Side-chain replacements in a nanobody against a META domain-containing protein

The target, a META domain-containing protein from a Flavobacteriales bacterium: MRLFLFVIIIILLSCKKNDESLYNEWNLISYIKGPGEVITNSGFRIKINFYQNENFTVKMNTNMCQGNFSAGVREFNVINLSCDTFCCDSNLSVEAINLIKDSVETYNINGKTLKLYGGNFTKLEFTIAEL

The starting nanobody, 119 residues long: QVQLVESGGGLVQAGGTLKLSCAASGSISSIDIMAWYRQAPGKQRELVASIFWNDYTNYADSVKGRFTISKDNAENTLYLRMNSLKPEDTAVYYCKALIKIDYKDKLYWGQGTQVTVSS

The predicted pose of the binder on its target:
């Protein structure tokens, strides 16, 4: 009976969700476009799922992408990304994907928010997708 | 009501050192990114170095190894230490910051400080 209680305690601690994990599904809510324009609520959809095997997927309105990424304590970068080429996702969606692929170098997670950053004032902000 | 003010520019001989400062003032919730840009006469403004809230840094290839970006979070101040200065580093240096105010991101520029490197 006492050993069973220790196992239950360990299992309960292991079941705690960590919203501060990169390995979640994320919805894009904003990004910086060009010198100083913030793009929000455009009606386009970008949903990213990061997996522990360092694969990730991107769902857009029309196309899907699949690729690999690398992430450390502060470092983040896309290693490769392959997307469908069906017509047509919005220019804003394509722009956001290209920023993620080519410009992002670091990340931050705070609660249910993921931010991706790059050196030339690149920023994309995501919220965790509801389960 | 946020203001960025650069200082520390001036005239220096080639091979010399300068330290630029950029003080951010006003009602600031957080600063996500700060950077130094420069614009030489007849050229477009270019990124020199950037630093993020988590102290990740990025440098233009032309300054890597010679310049060091840093910040003081308590003073909301950005620094650029410039070593081994060359005449081609002559430019107006601008501070740029991405600052969150009232749940919104806004971009701010300073007015610039002149750096002149004599041969």

The site comprised target strands bearing E105, T106, N108, K115, Y117, K123 and E125, and loops bearing P35, G36, R74 and F121. The binder's CDR2 lay against target T106 and its neighbors, while CDR1, CDR3 and framework Y37 gathered around target F121. Residues are numbered sequentially along each chain, not by an antibody scheme. All structures and binding effects here were computed, not measured. Each design was made from the baseline, the best design up to that point.

Binding after F52->S in CDR2 was predicted to be much weaker. The phenylalanine had packed against target T106, Y117 and G118, and with serine no reliable pose emerged. A small polar group probably could not cover the same surface.

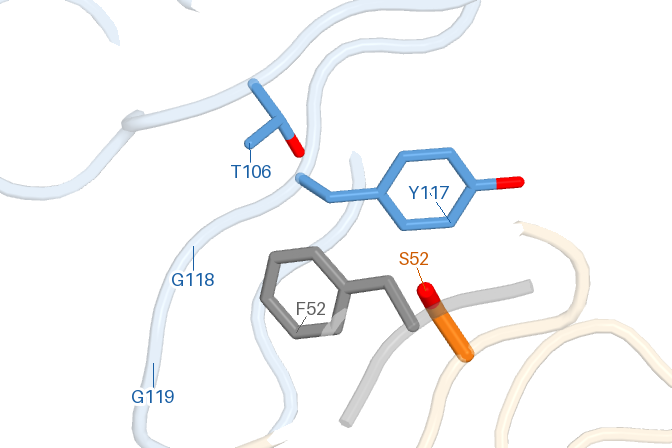
F52->S beside target T106, Y117, G118 and G119, with the old side chain gray, the new one orange and target residues blue. In every panel, a dashed line is a polar contact in that particular model; some don't hold up in repeat predictions, and the text doesn't count them.

With A97->I in CDR3, the binder was expected to hold the target about as strongly as before. Both side chains only grazed target F121. Binder K96 gained a hydrogen bond to the backbone of target G34, and binder W109 reached target P35, but the baseline was kept.

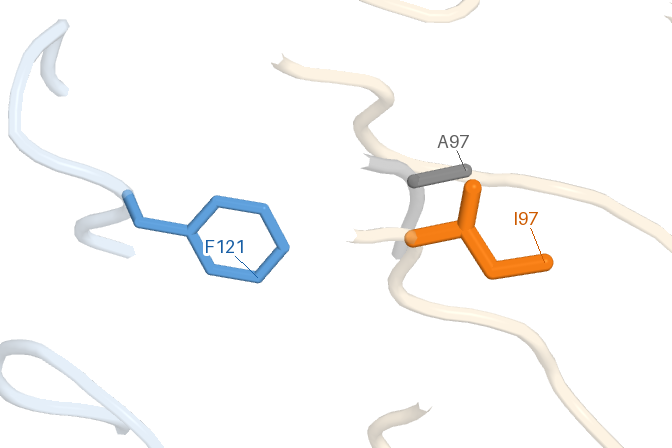
A97->I beside target F121.

Upon A97->G and L107->Y in CDR3, the modelled complex formed far less readily, and its pose was uncertain. Binder L107 had rested on target G36 and F121. Tyrosine may have been too bulky there, or glycine may have loosened the loop.

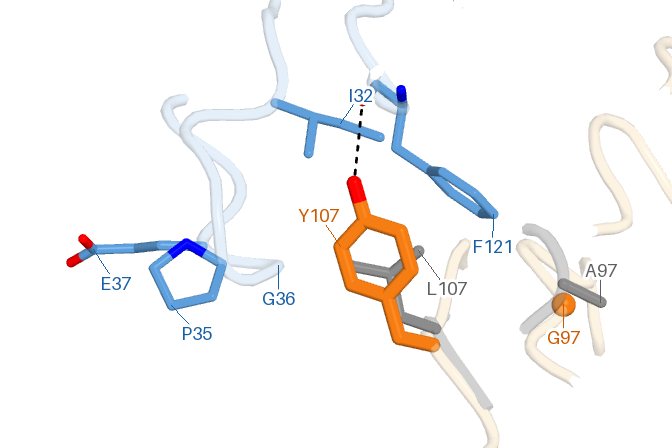
L107->Y and A97->G near target P35, G36 and F121.

Next to the baseline, the CDR2 variant Y56->N was predicted to bind worse. The tyrosine had lain across target E105 and T106, a span the shorter asparagine was unlikely to match, although no dependable pose was available to show this.

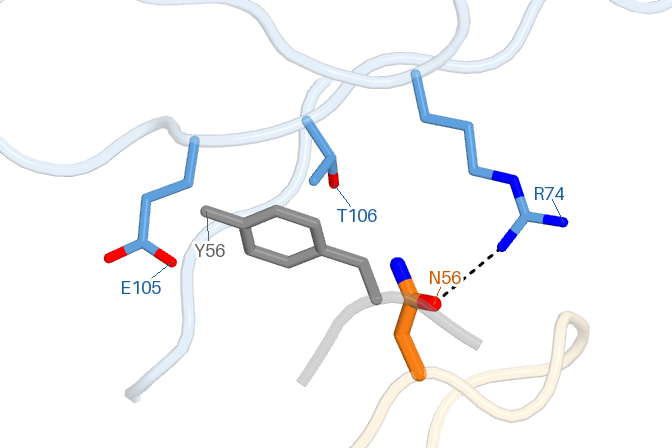
Y56->N beside target R74, E105 and T106.

Predicted binding after D55->L in CDR2 and K100->R in CDR3 was stronger, and this design became the baseline. Position 55 hardly met target R74 with either side chain. Arginine, like lysine, sat near the positive target residues K115 and K123, but it added a salt bridge to target E125. That bridge plausibly outweighed the lost contact between binder L47 and target N120, though neither replacement was tested alone.

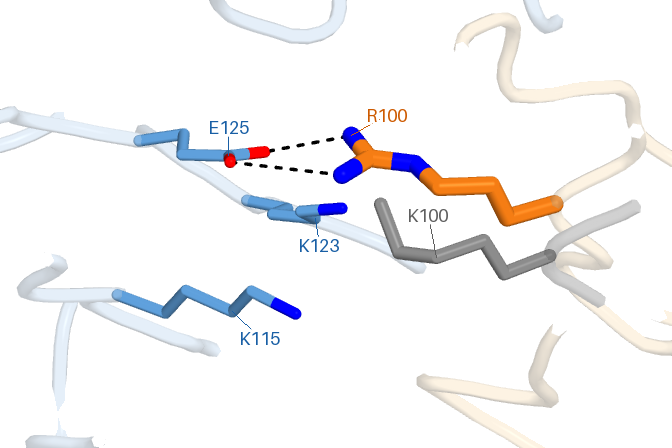
K100->R beside target K115, K123 and E125.

Edited by Y56->I, the binder was expected to bind less strongly. Isoleucine touched target R74 but gave up the ring's packing on target E105 and T106. Binder F52 and W53 gained contacts, while binder D32 lost a salt bridge to target K115 and binder N54 lost a hydrogen bond to the backbone of target Y107. A branched side chain seemed a poor substitute for the flat ring.

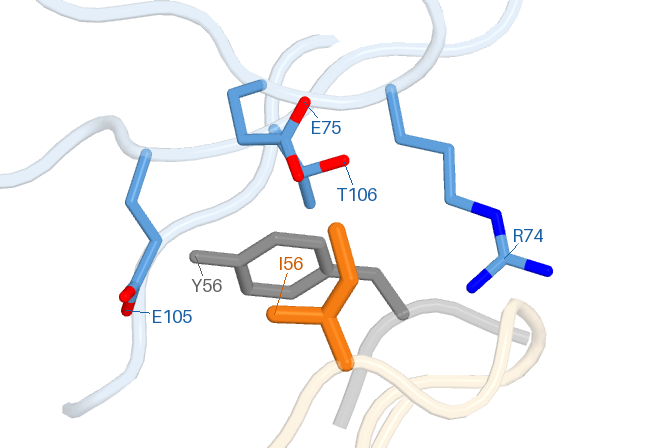
Y56->I beside target R74, E75, E105 and T106.

Upon A35->E in CDR1, the complex formed less readily in the calculation. Glutamate still packed on target F121, but binder Y37 no longer did, and a few contacts gained elsewhere did not compensate. Placing a charge in this nonpolar cluster probably cost it favorable contact with water.

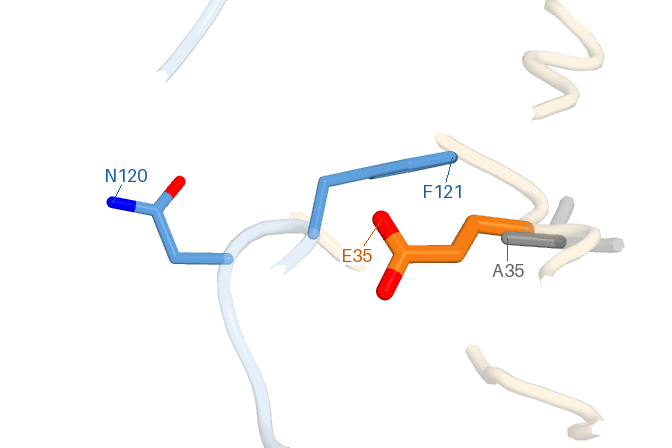
A35->E beside target N120 and F121.

Compared with the baseline, the CDR3 variant with L98->Q and L107->K was predicted to bind far worse, with no convincing pose. Both leucines had packed on target F121, and binder L98 also on target I32 and K123. Making both polar probably removed much of the hydrophobic contact.

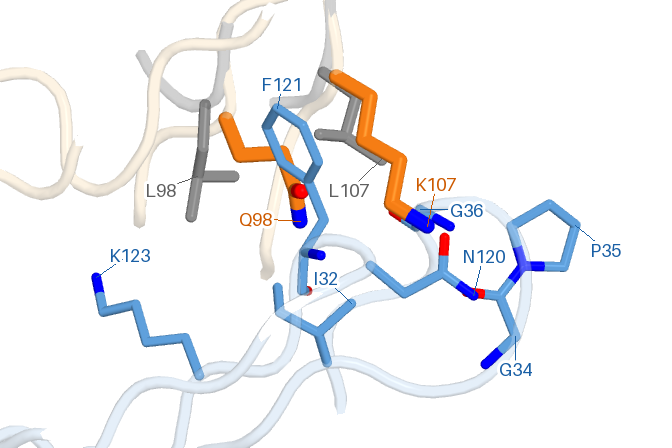
L98->Q and L107->K, laid onto the earlier pose, near target I32, G36, F121 and K123.

Binding after N58->R in CDR2 and L98->Y was computed to be much weaker, and the binder could not be placed with confidence. Its N58 had hydrogen-bonded to target E105, a reasonable partner for arginine too. Crowding by tyrosine among target I32, F121 and K123 was thus the likelier fault, but an unproven one.

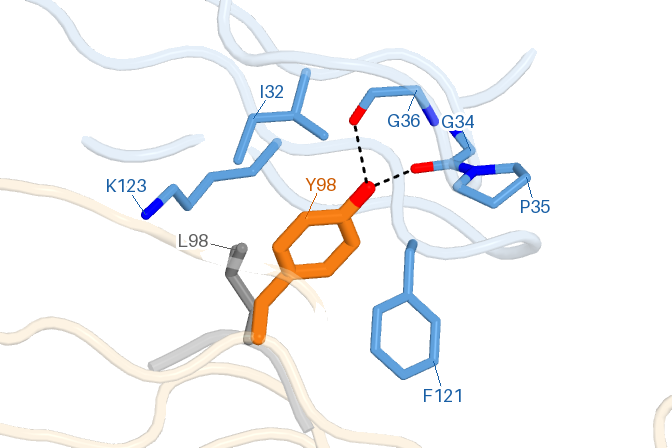
L98->Y beside target I32, F121 and K123.

With N58->S and L98->I, the binder was expected to hold the target less strongly. Serine kept the hydrogen bond to target E105, whereas isoleucine retained target I32 and F121 but lost K123. Binder D32 also stopped packing on target Y117, and binder S50 gained a hydrogen bond to the backbone of target G119. The lost packing suggested that shape mattered at position 98, even between isomers.

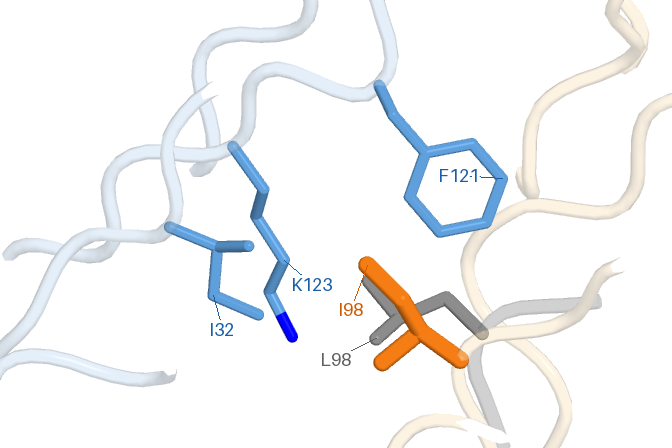
L98->I beside target I32, F121 and K123.

Upon L98->Y and L107->M, the modelled complex formed much less readily and had no trustworthy pose. Methionine is usually a mild substitute for leucine, so suspicion again fell on the larger tyrosine beside target F121, although it was never tried alone.

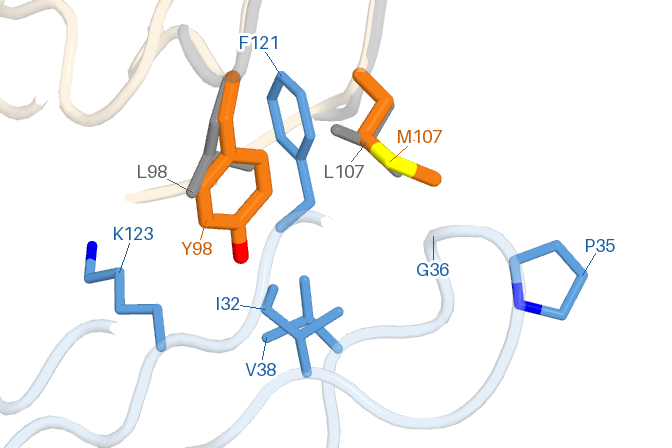
L98->Y and L107->M, laid onto the earlier pose, near target I32, G36, F121 and K123.

Next to the baseline, the CDR2 variant W53->I was predicted to bind far better, and it was carried forward. In that baseline, tryptophan only brushed target N108 and Y117, whereas isoleucine packed on both. Binder D32 gained a hydrogen bond to target Y117, binder Y56 reached target R74, and binder L107 reached target P35. The compact side chain apparently let the whole binder settle more snugly.

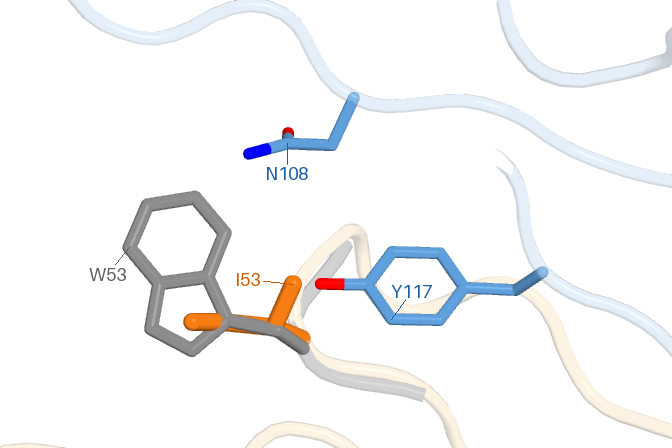
W53->I beside target N108 and Y117.

Predicted binding after L55->D and N58->K was stronger, making this the new baseline. Position 55, back to its original aspartate, remained marginal to target R74. Lysine exchanged the hydrogen bond to target E105 for a salt bridge and packed against that residue too. This charge pairing was the more evident explanation, though the aspartate may have contributed.

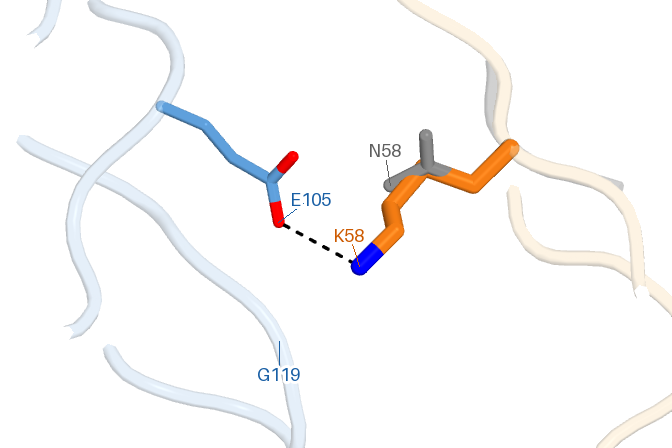
N58->K beside target E105 and G119.

Edited by I53->S and A97->I, the binder was expected to bind less strongly. Serine hydrogen-bonded to target Y117 but gave up the packing on it and on target N108, and binder Y56 lost target R74. Since A97->I had earlier made little difference and still only skimmed target F121, the serine was probably responsible.

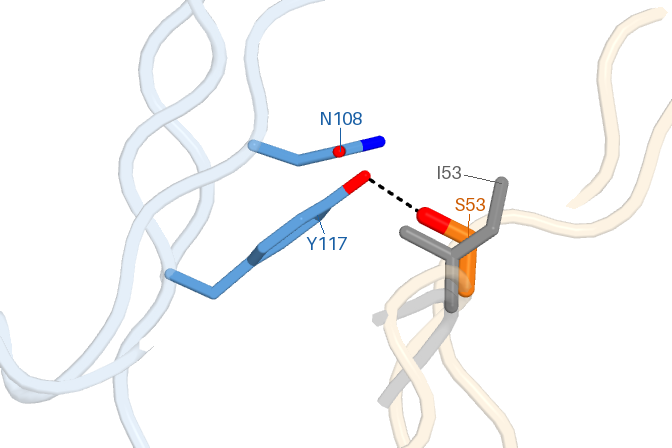
I53->S beside target N108 and Y117.

Upon N54->Y and D55->W in CDR2, the complex was predicted to form far less readily. The asparagine had made hydrogen bonds with target R74, T106 and the backbone of Y107, and had packed on target N108. Tyrosine kept no stable contact, tryptophan scarcely reached target R74, and binder Y56 lost that residue. Two large rings apparently could not replace a closely fitted polar network.

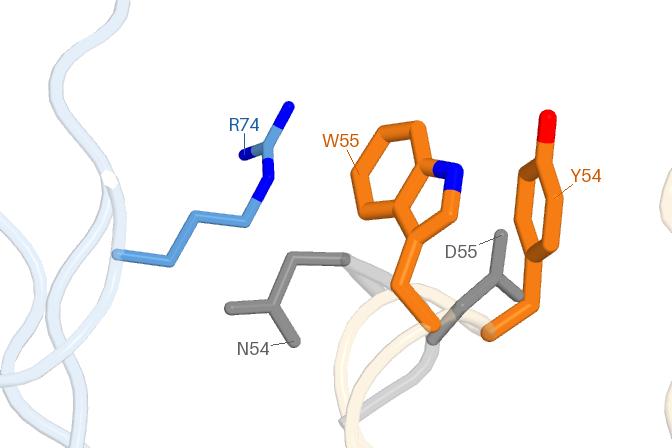
N54->Y and D55->W near target R74, with the old binder laid onto the new pose.

Against the baseline, the variant with Y56->K and R100->Y bound worse in the model. The lysine was well connected, packing on target R74, E75 and T106, forming a salt bridge with E75 and hydrogen-bonding to the backbone of E105. Tyrosine at binder position 100, however, made no lasting contact, so the bridge to target E125 vanished. Losing either that bridge or the ring at 56 could have caused the decline.

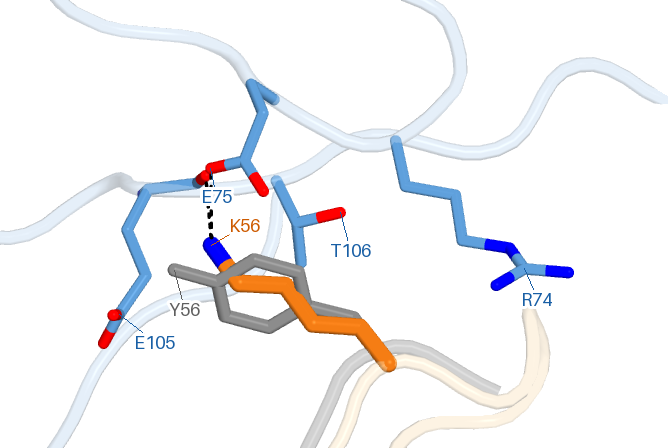
Y56->K beside target R74, E75, E105 and T106.

Binding after I33->K in CDR1 and Y56->K was predicted to be much weaker, with no credible pose. Binder I33 had packed on the rings of target Y117 and F121. Because the previous design had held a pose with K56, a charge forced against those rings was the more probable cause.

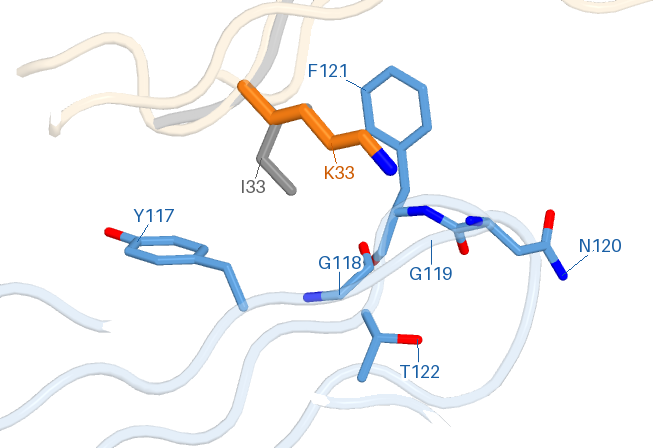
I33->K, laid onto the earlier pose, beside target Y117 and F121.

With D32->N in CDR1 and Y56->F, the binder was expected to bind much less strongly. Asparagine still packed on and hydrogen-bonded to target Y117 and K123, but being neutral it lost the salt bridges to target K115 and K123. Phenylalanine, lacking the hydroxyl, kept target T106 but lost R74 and E105. Either loss, or both, may have mattered.

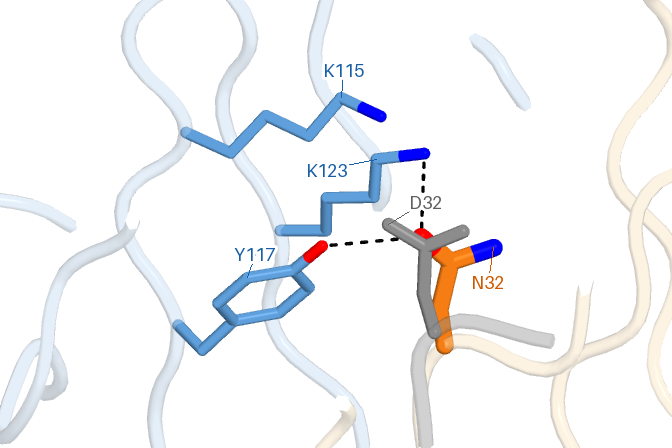
D32->N beside target K115, Y117 and K123.

The best design overall differed from the start by W53->I, N58->K and K100->R. It had a confidently modelled interface and was predicted to bind far better than the starting nanobody.

Its sequence: QVQLVESGGGLVQAGGTLKLSCAASGSISSIDIMAWYRQAPGKQRELVASIFINDYTKYADSVKGRFTISKDNAENTLYLRMNSLKPEDTAVYYCKALIRIDYKDKLYWGQGTQVTVSS

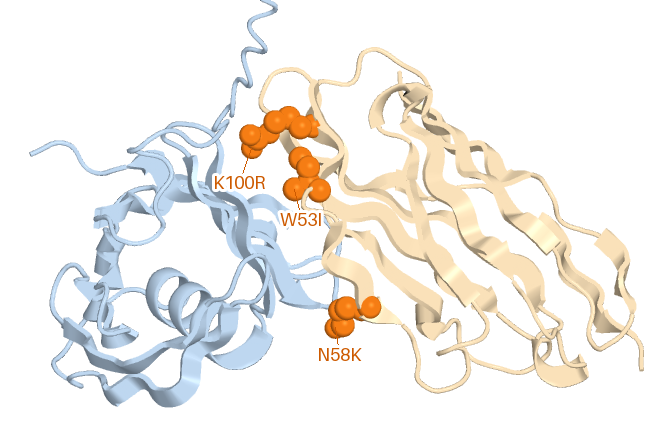
The whole final complex, with the target pale blue, the binder pale orange and the side chains that differ from the start as orange spheres.

For this target, the predictions favored a close nonpolar fit around its F121 and Y117, supplied by binder I33, A35, Y37, F52, L98 and L107. Along the target's E105 to N108 strand, they favored a compact hydrophobic residue at binder position 53, asparagine at 54 and tyrosine at 56. The preferred designs also matched charges, pairing binder D32 with target K115 and K123, binder K58 with target E105, and binder R100 with target E125. Binder positions 55 and 97 made little contact. The predictions argued against putting charges or larger rings in the cluster around target F121, serine at binder 52 or 53, and bulk at 54, and against giving up the salt bridges, although several of these lessons rested on paired replacements.